# Nanobody substitutions against a DUF5678 domain-containing protein

The nanobody (VHH) covered a helical face and a neighbouring strand of its target, a DUF5678 domain-containing protein from Adhaeribacter. All structures and effects described here were computed predictions, and no binding was measured.

Target sequence: MYDIEKDFVFFLENENNLKREYKDQYILIREQKVIEGFDSFFAAYKKGLELFAQDKLCIQHCDPRKKLSWINR

Starting binder: QVQLVETGGGLVQAGGSLRLSCVASGGLFSIYLMGWFRQAPGKERDFVAGIFISSGRTYYQDSVKGRFTISRDNAKNTVYLQMNSLKPEDTAVYYCKAFYDISPDTLELYEVWGRGTLVTVSS

This is the structural model for those sequences.
Amino acid sequence: MYDIEKDFVFFLENENNLKREYKDQYILIREQKVIEGFDSFFAAYKKGLELFAQDKLCIQHCDPRKKLSWINR
Amino acid sequence: QVQLVETGGGLVQAGGSLRLSCVASGGLFSIYLMGWFRQAPGKERDFVAGIFISSGRTYYQDSVKGRFTISRDNAKNTVYLQMNSLKPEDTAVYYCKAFYDISPDTLELYEVWGRGTLVTVSS
């Protein structure tokens, strides 16, 4: 079963590095790895649906607003 | 608005212990996750420990595992960080952070930081 909490913790543990590497991007995270960075939430969401349609999606915005995004299916 | 107030910082000898507290207030909100971050002089603010409010699951930066314990008292809307076996490299301003939901229907969580509490560990 997918454990979205582990991916959130991965983001927190690497927050500074990820925000530098993917500045102002939305990153799709799975199994404690960045799958890809995107310029919009919708692009990350669409890719997440293509790859992980049956699961929750961990998408994080790498900017100062620092909103968490949770997509339940 | 959610507000966070940290207390419990101070000066302590290496090998000593401190307990930090973070009290959340500010009206109707659903807090999903609370945690502690720290910022040493000249460094970026780094994750230390977190606790998911619903599951109770805890997470720790590797360097503090076995020495620090995060816990929650739901009746007091308070999260604690028990810091044992303190080292000089633990010297930092410790910040409480919460992730909370303003509306039960949103997919987004918002962040809030406390003002920080200074921990100084001397040799």

On the target, the helical face ran from E5 to R20 and included the hydrophobic F8, V9 and L12, while the strand comprised L68 to W70. Numbering is sequential along each chain and follows no antibody scheme. Substitutions always refer to the binder, and each step was made on the running best, initially the starting design.

## 1. S55V and Y59V

In CDR2, S55 hydrogen-bonded to target E5, and Y59 packed on target K6 and V9. The binder bearing S55V and Y59V was predicted to engage the target far less tightly than the running best did. No reliable pose emerged. Valine lacks serine's hydroxyl and tyrosine's reach, and either loss could have mattered.

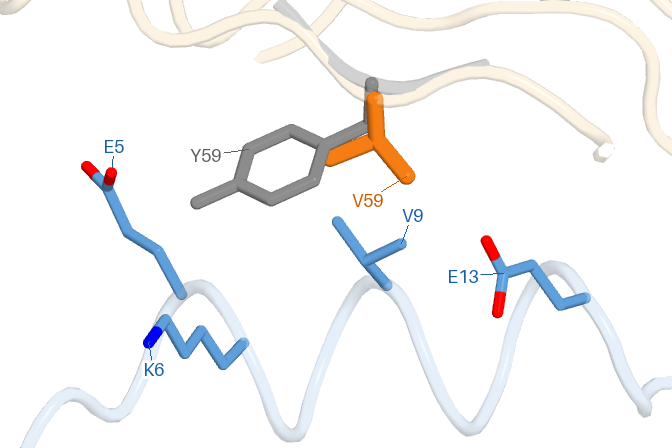
Y59V, laid onto the earlier pose near target E5, K6 and V9, with the old side chain gray, the new one orange and target residues blue. The close-ups each come from a single predicted structure, whose polar contacts are dashed; the discussion ignores those that don't recur across predictions.

## 2. L33R and L109F

L33 in CDR1 rested on target F8, while L109 in CDR3 packed on target L68 and W70 and made a backbone hydrogen bond with L68. The L33R/L109F variant performed worse in the prediction than the running best. Its placement was uncertain. A charge beside F8 may have been unfavorable, although the bulkier F109 could also have contributed.

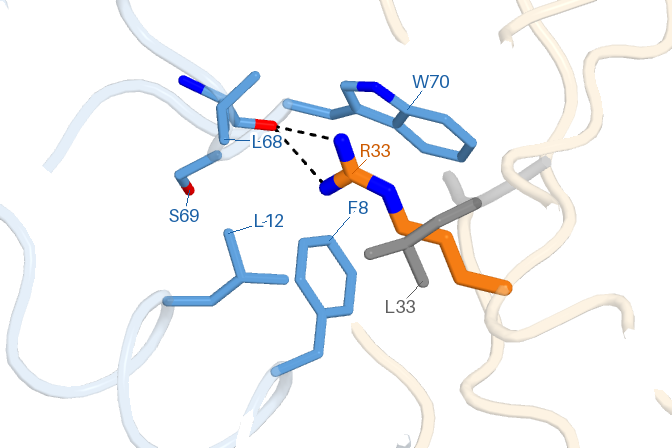
L33R with target F8, L12 and L68.

## 3. L33I, L107W and E111L

L33 touched target F8. In CDR3, L107 made a backbone hydrogen bond with target W70 and packed on I71, and E111 lay against target K66, near the like-charged E15. Taking on L33I, L107W and E111L was predicted to bring a large loss of binding. Without a dependable pose, the cause remained unclear.

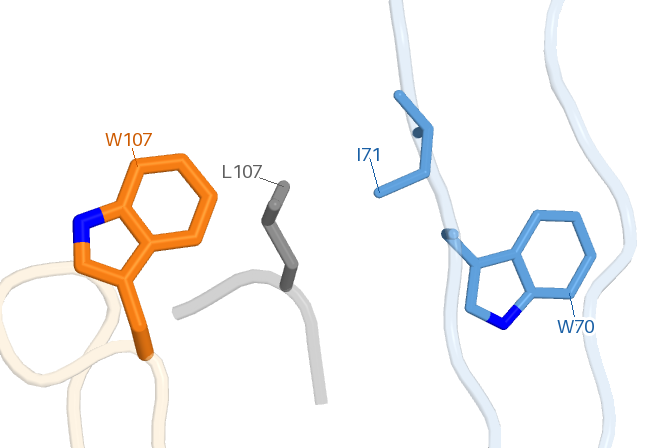
L107W, laid onto the earlier pose beside target W70 and I71.

## 4. L33F and D101R

L33 packed on target F8, whereas D101 in CDR3 had no stable contact. With L33F and D101R, the binder was predicted to engage the target more tightly, and it became the running best.

F33 reached both target F8 and L12, and R101 made no lasting contact. The pose shifted, bringing binder Y32 onto F8. Binder E44 and L107 lost their hydrogen bonds to target N16 and W70, respectively, and binder F99 left target L68. Fuller coverage of the hydrophobic patch by the ring plausibly outweighed these losses, though L33F was not tested alone.

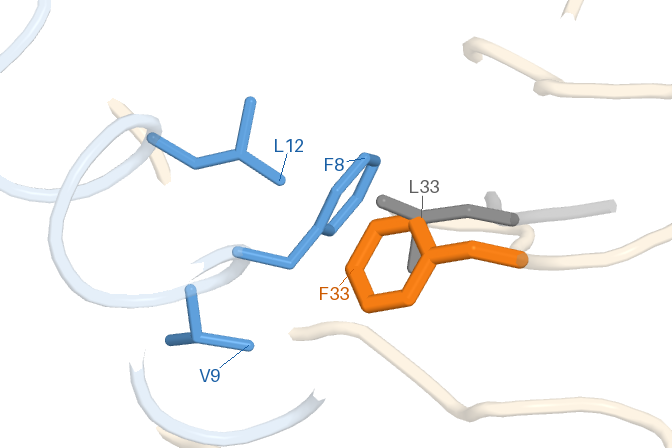
L33F with target F8, V9 and L12.

## 5. L107P and E108F

In the shifted CDR3, L107 had no persistent contact and E108 only grazed target S69. The L107P/E108F variant performed better in the prediction and was carried forward. F108 packed on target F41 and binder L109 reached target F8, while P107 made no stable contact. The added aromatic surface may have helped, as may stiffening of the loop by proline.

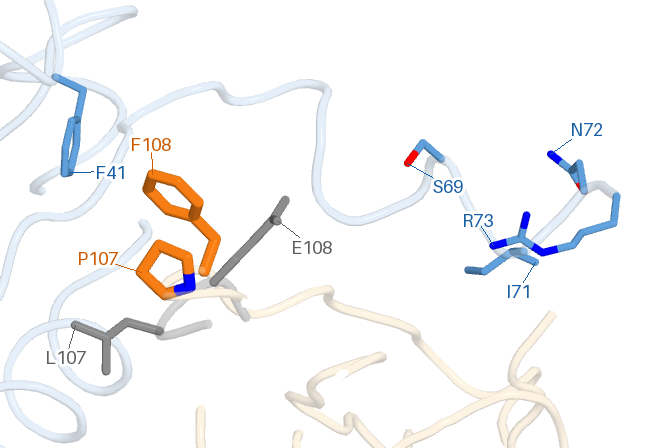
E108F and L107P with target F41, S69 and I71.

## 6. F33R, Y59K and E111T

F33 covered target F8 and L12, Y59 lay on target K6 and V9, and E111 brushed target K67. Adopting F33R, Y59K and E111T gave a large predicted loss of binding. The binder could not be placed reliably. Exchanging two packing rings for positive charges probably suited the hydrophobic face poorly.

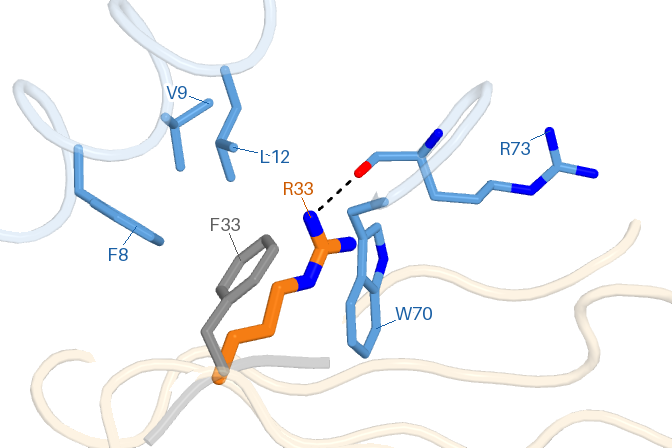
F33R with target F8, V9 and L12.

## 7. F33V and E111K

F33 packed on target F8 and L12, and E111 made only glancing contact with target K67. The binder bearing F33V and E111K was expected to bind less tightly than the running best. V33 retained only F8, and binder F47 lost target V9. K111 packed along target K67 to S69 and made a backbone hydrogen bond with K67, but approached the like-charged target K19. Reduced helix coverage or repulsion may have outweighed the new contacts.

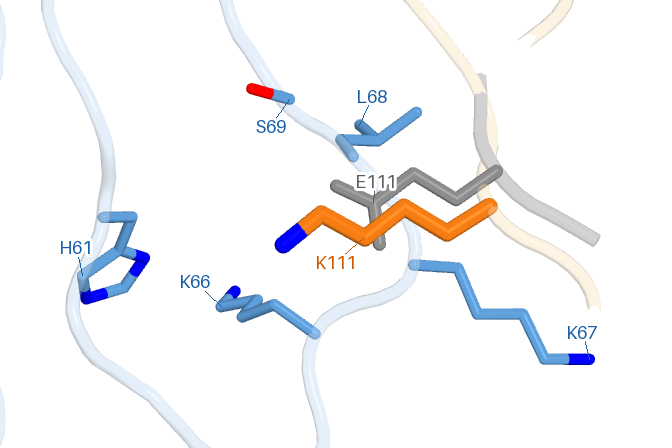
E111K with target K66, K67, L68 and S69.

## 8. F33R and R57G

F33 sat on target F8 and L12, and R57 in CDR2 formed salt bridges with target D3 and E5. The F33R/R57G variant performed far worse in the prediction than the running best. No trustworthy pose was found. Glycine could not supply the salt bridges, and arginine again seemed a poor match for the hydrophobic patch.

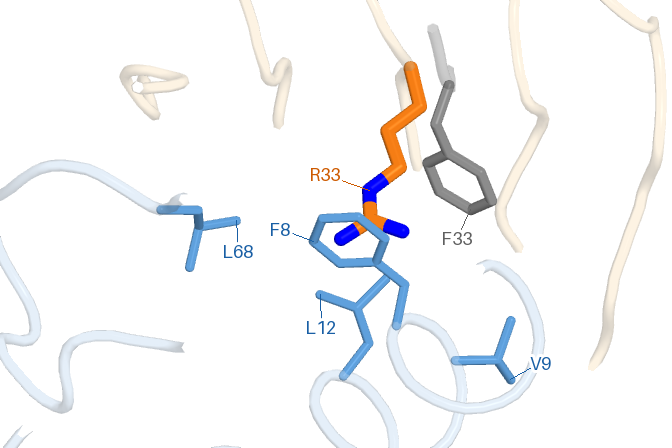
F33R with target F8, V9, L12 and L68.

## 9. F52L and R57L

F52 in CDR2 packed on target E5, F8 and V9, while R57 paired with the acidic target residues D3 and E5. The computed result of F52L and R57L was a large loss of binding. The pose was unresolved. Leucine offered neither the broad ring nor the positive charge, so hydrophobicity alone was apparently insufficient at one or both sites.

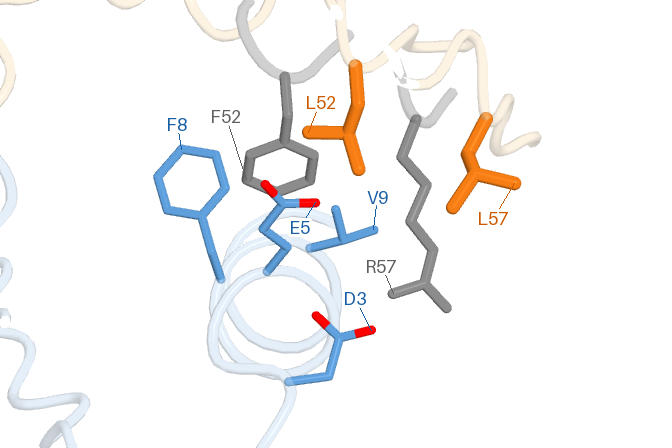
F52L and R57L with target D3, E5, F8 and V9.

## 10. S55Q and Y110R

S55 hydrogen-bonded to target E5, and Y110 in CDR3 had no stable contact. The binder bearing S55Q and Y110R was predicted to bind about as tightly as the running best, which was retained. Q55 lost the bond, R110 packed on target L68, and binder L109 moved from target F8 to S69. These changes may have offset one another, or each mattered little.

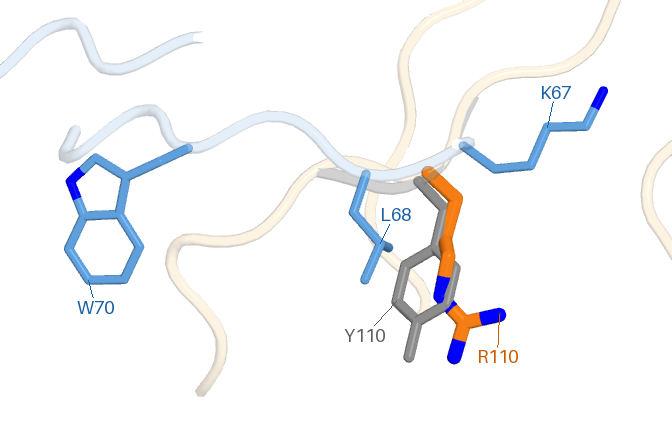
Y110R with target K67, L68 and W70.

## 11. F52R, Y59K and E111I

F52 and Y59 together covered target E5, K6, F8 and V9, while E111 skimmed target K67. The F52R/Y59K/E111I variant performed far worse in the prediction than the running best. It had no credible pose. As in step 6, charges had replaced rings on the helix, which probably disrupted packing.

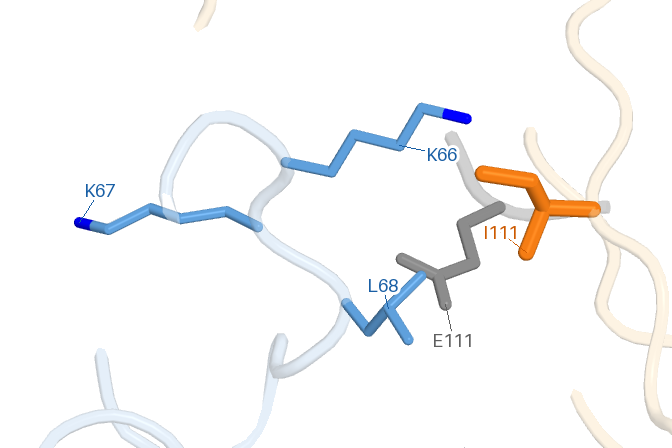
E111I with target K66, K67 and L68.

## 12. F33Y and F99Y

F33 and the CDR3 residue F99 both packed on target F8 and L12. Taking on F33Y and F99Y was predicted to weaken binding. Both tyrosines kept those contacts, and Y99 added target S69, so the contacts did not explain the decline. Burying a hydroxyl without a good partner was one possible cost.

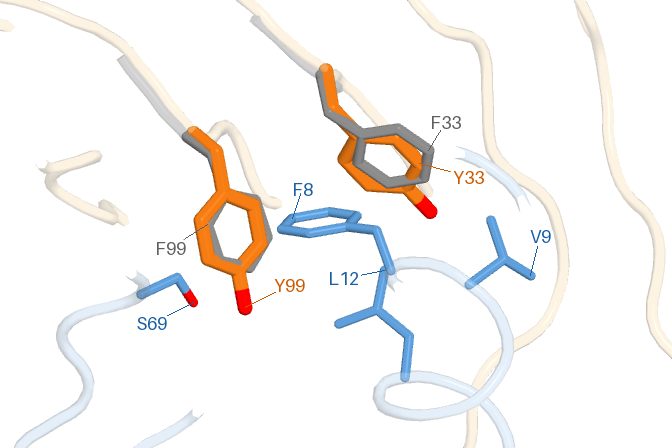
F99Y and F33Y with target F8, L12 and S69.

## 13. Y32N and L109T

Y32 in CDR1 and L109 in CDR3 both lay against target F8. With Y32N and L109T, the binder was predicted to engage the target far less tightly than the running best did. Neither new residue held a contact, and the pose shifted. The smaller, polar side chains probably left F8 poorly enclosed.

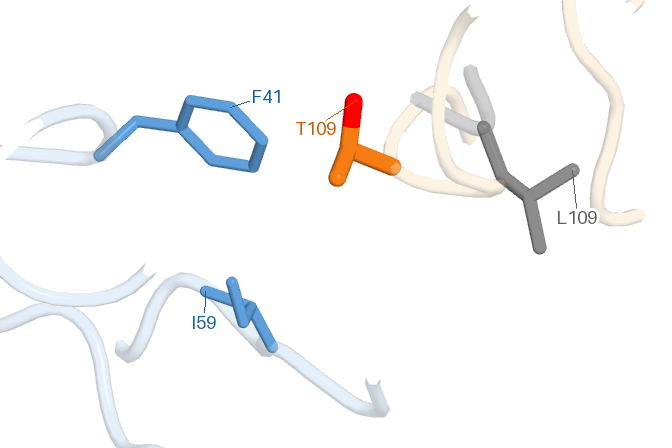
L109T with target F41 and I59, with the old binder laid onto the new pose.

## 14. M34V, S55N and Y59P

M34 in CDR1 had no stable contact, S55 hydrogen-bonded to target E5, and Y59 packed on target K6 and V9. The M34V/S55N/Y59P variant performed better in the prediction and became the running best.

V34 made no lasting contact, N55 kept the bond to E5, and P59 touched only V9. Binder R57 gained packing on E5 but neared the like-charged K6. Binder F47 lost V9, and binder L109 moved from target F8 to S69. A subtle reseating of CDR2 may have helped, but these mixed changes gave no clear explanation.

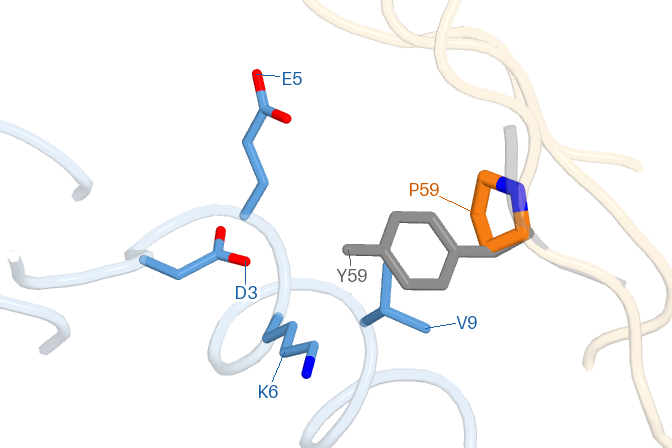
Y59P with target E5, K6 and V9.

## 15. P59Y and P107S

P59 packed on target V9, and P107 by now lay on target W70 and N72. Adopting P59Y and P107S left predicted binding about the same, and the running best was kept. Y59 packed on V9, while S107 touched W70 and made a backbone hydrogen bond with target I71. Binder F33 and F47 gained V9, and binder R57 lost both its packing on target E5 and its proximity to K6. Neither proline appeared essential, although opposing effects could have cancelled.

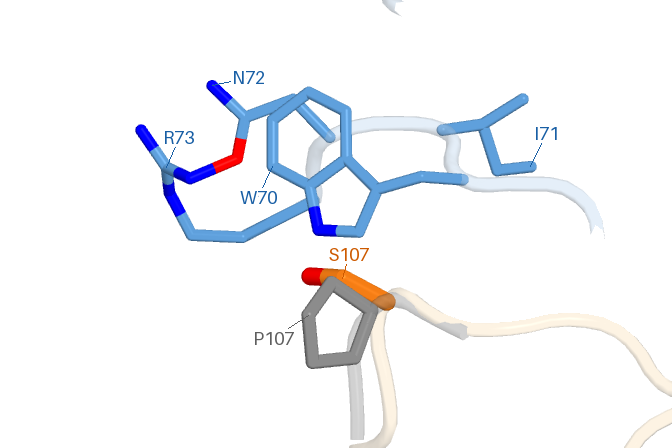
P107S with target W70, I71 and N72.

## 16. F52N and F99R

F52 packed on target E5, F8 and V9, and F99 on target F8 and L12. The binder bearing F52N and F99R was predicted to bind far less tightly than the running best. Its pose could not be established. Replacing two rings around F8 with polar side chains probably undermined the hydrophobic core.

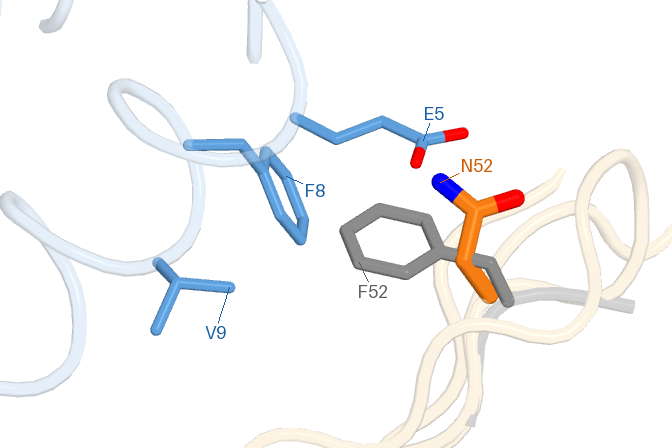
F52N, laid onto the earlier pose near target E5, F8 and V9.

## The final design

The best design overall came from step 14 and carried L33F, M34V, S55N, Y59P, D101R, L107P and E108F. Its predicted binding was far better than that of the starting design, and its interface was modelled with confidence.

Final binder: QVQLVETGGGLVQAGGSLRLSCVASGGLFSIYFVGWFRQAPGKERDFVAGIFISNGRTPYQDSVKGRFTISRDNAKNTVYLQMNSLKPEDTAVYYCKAFYRISPDTPFLYEVWGRGTLVTVSS

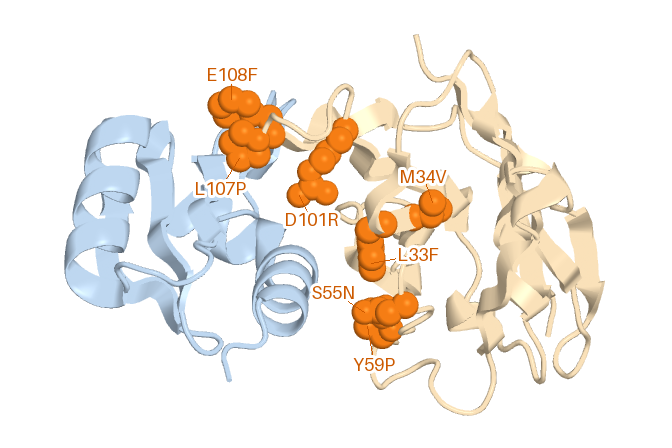
The whole final complex, with the target pale blue, the binder pale orange and the side chains that differ from the start as orange spheres.

## What the predictions favored

The predictions favored hydrophobic, largely aromatic coverage of target F8, V9 and L12, supplied by binder Y32, F33 and F52 together with F99 and the framework residues F37 and F47. Around this core, they favored a positive charge at binder position 57 for target D3 and E5, and were compatible with a small hydrogen-bonding residue at 55. Tyrosine and proline both served at 59, against target V9. Binder residues 44 to 46 met target N16, and binder E44 formed a salt bridge with target R20.

Along the target's strand, the favored design placed binder F108 on L68 and W70, and binder L109 on S69 and I71. Binder E111 formed a salt bridge with target K66, and backbone hydrogen bonds from positions 109 and 111 tied CDR3 to this edge.

The predictions disfavored variants with charged, smaller or more polar replacements for F33, F52 or F99, and those that removed R57, put lysine or valine at 59, or made positions 32 and 109 small and polar. Because every step combined substitutions, these preferences were inferred from patterns across variants, and none was established for a single residue.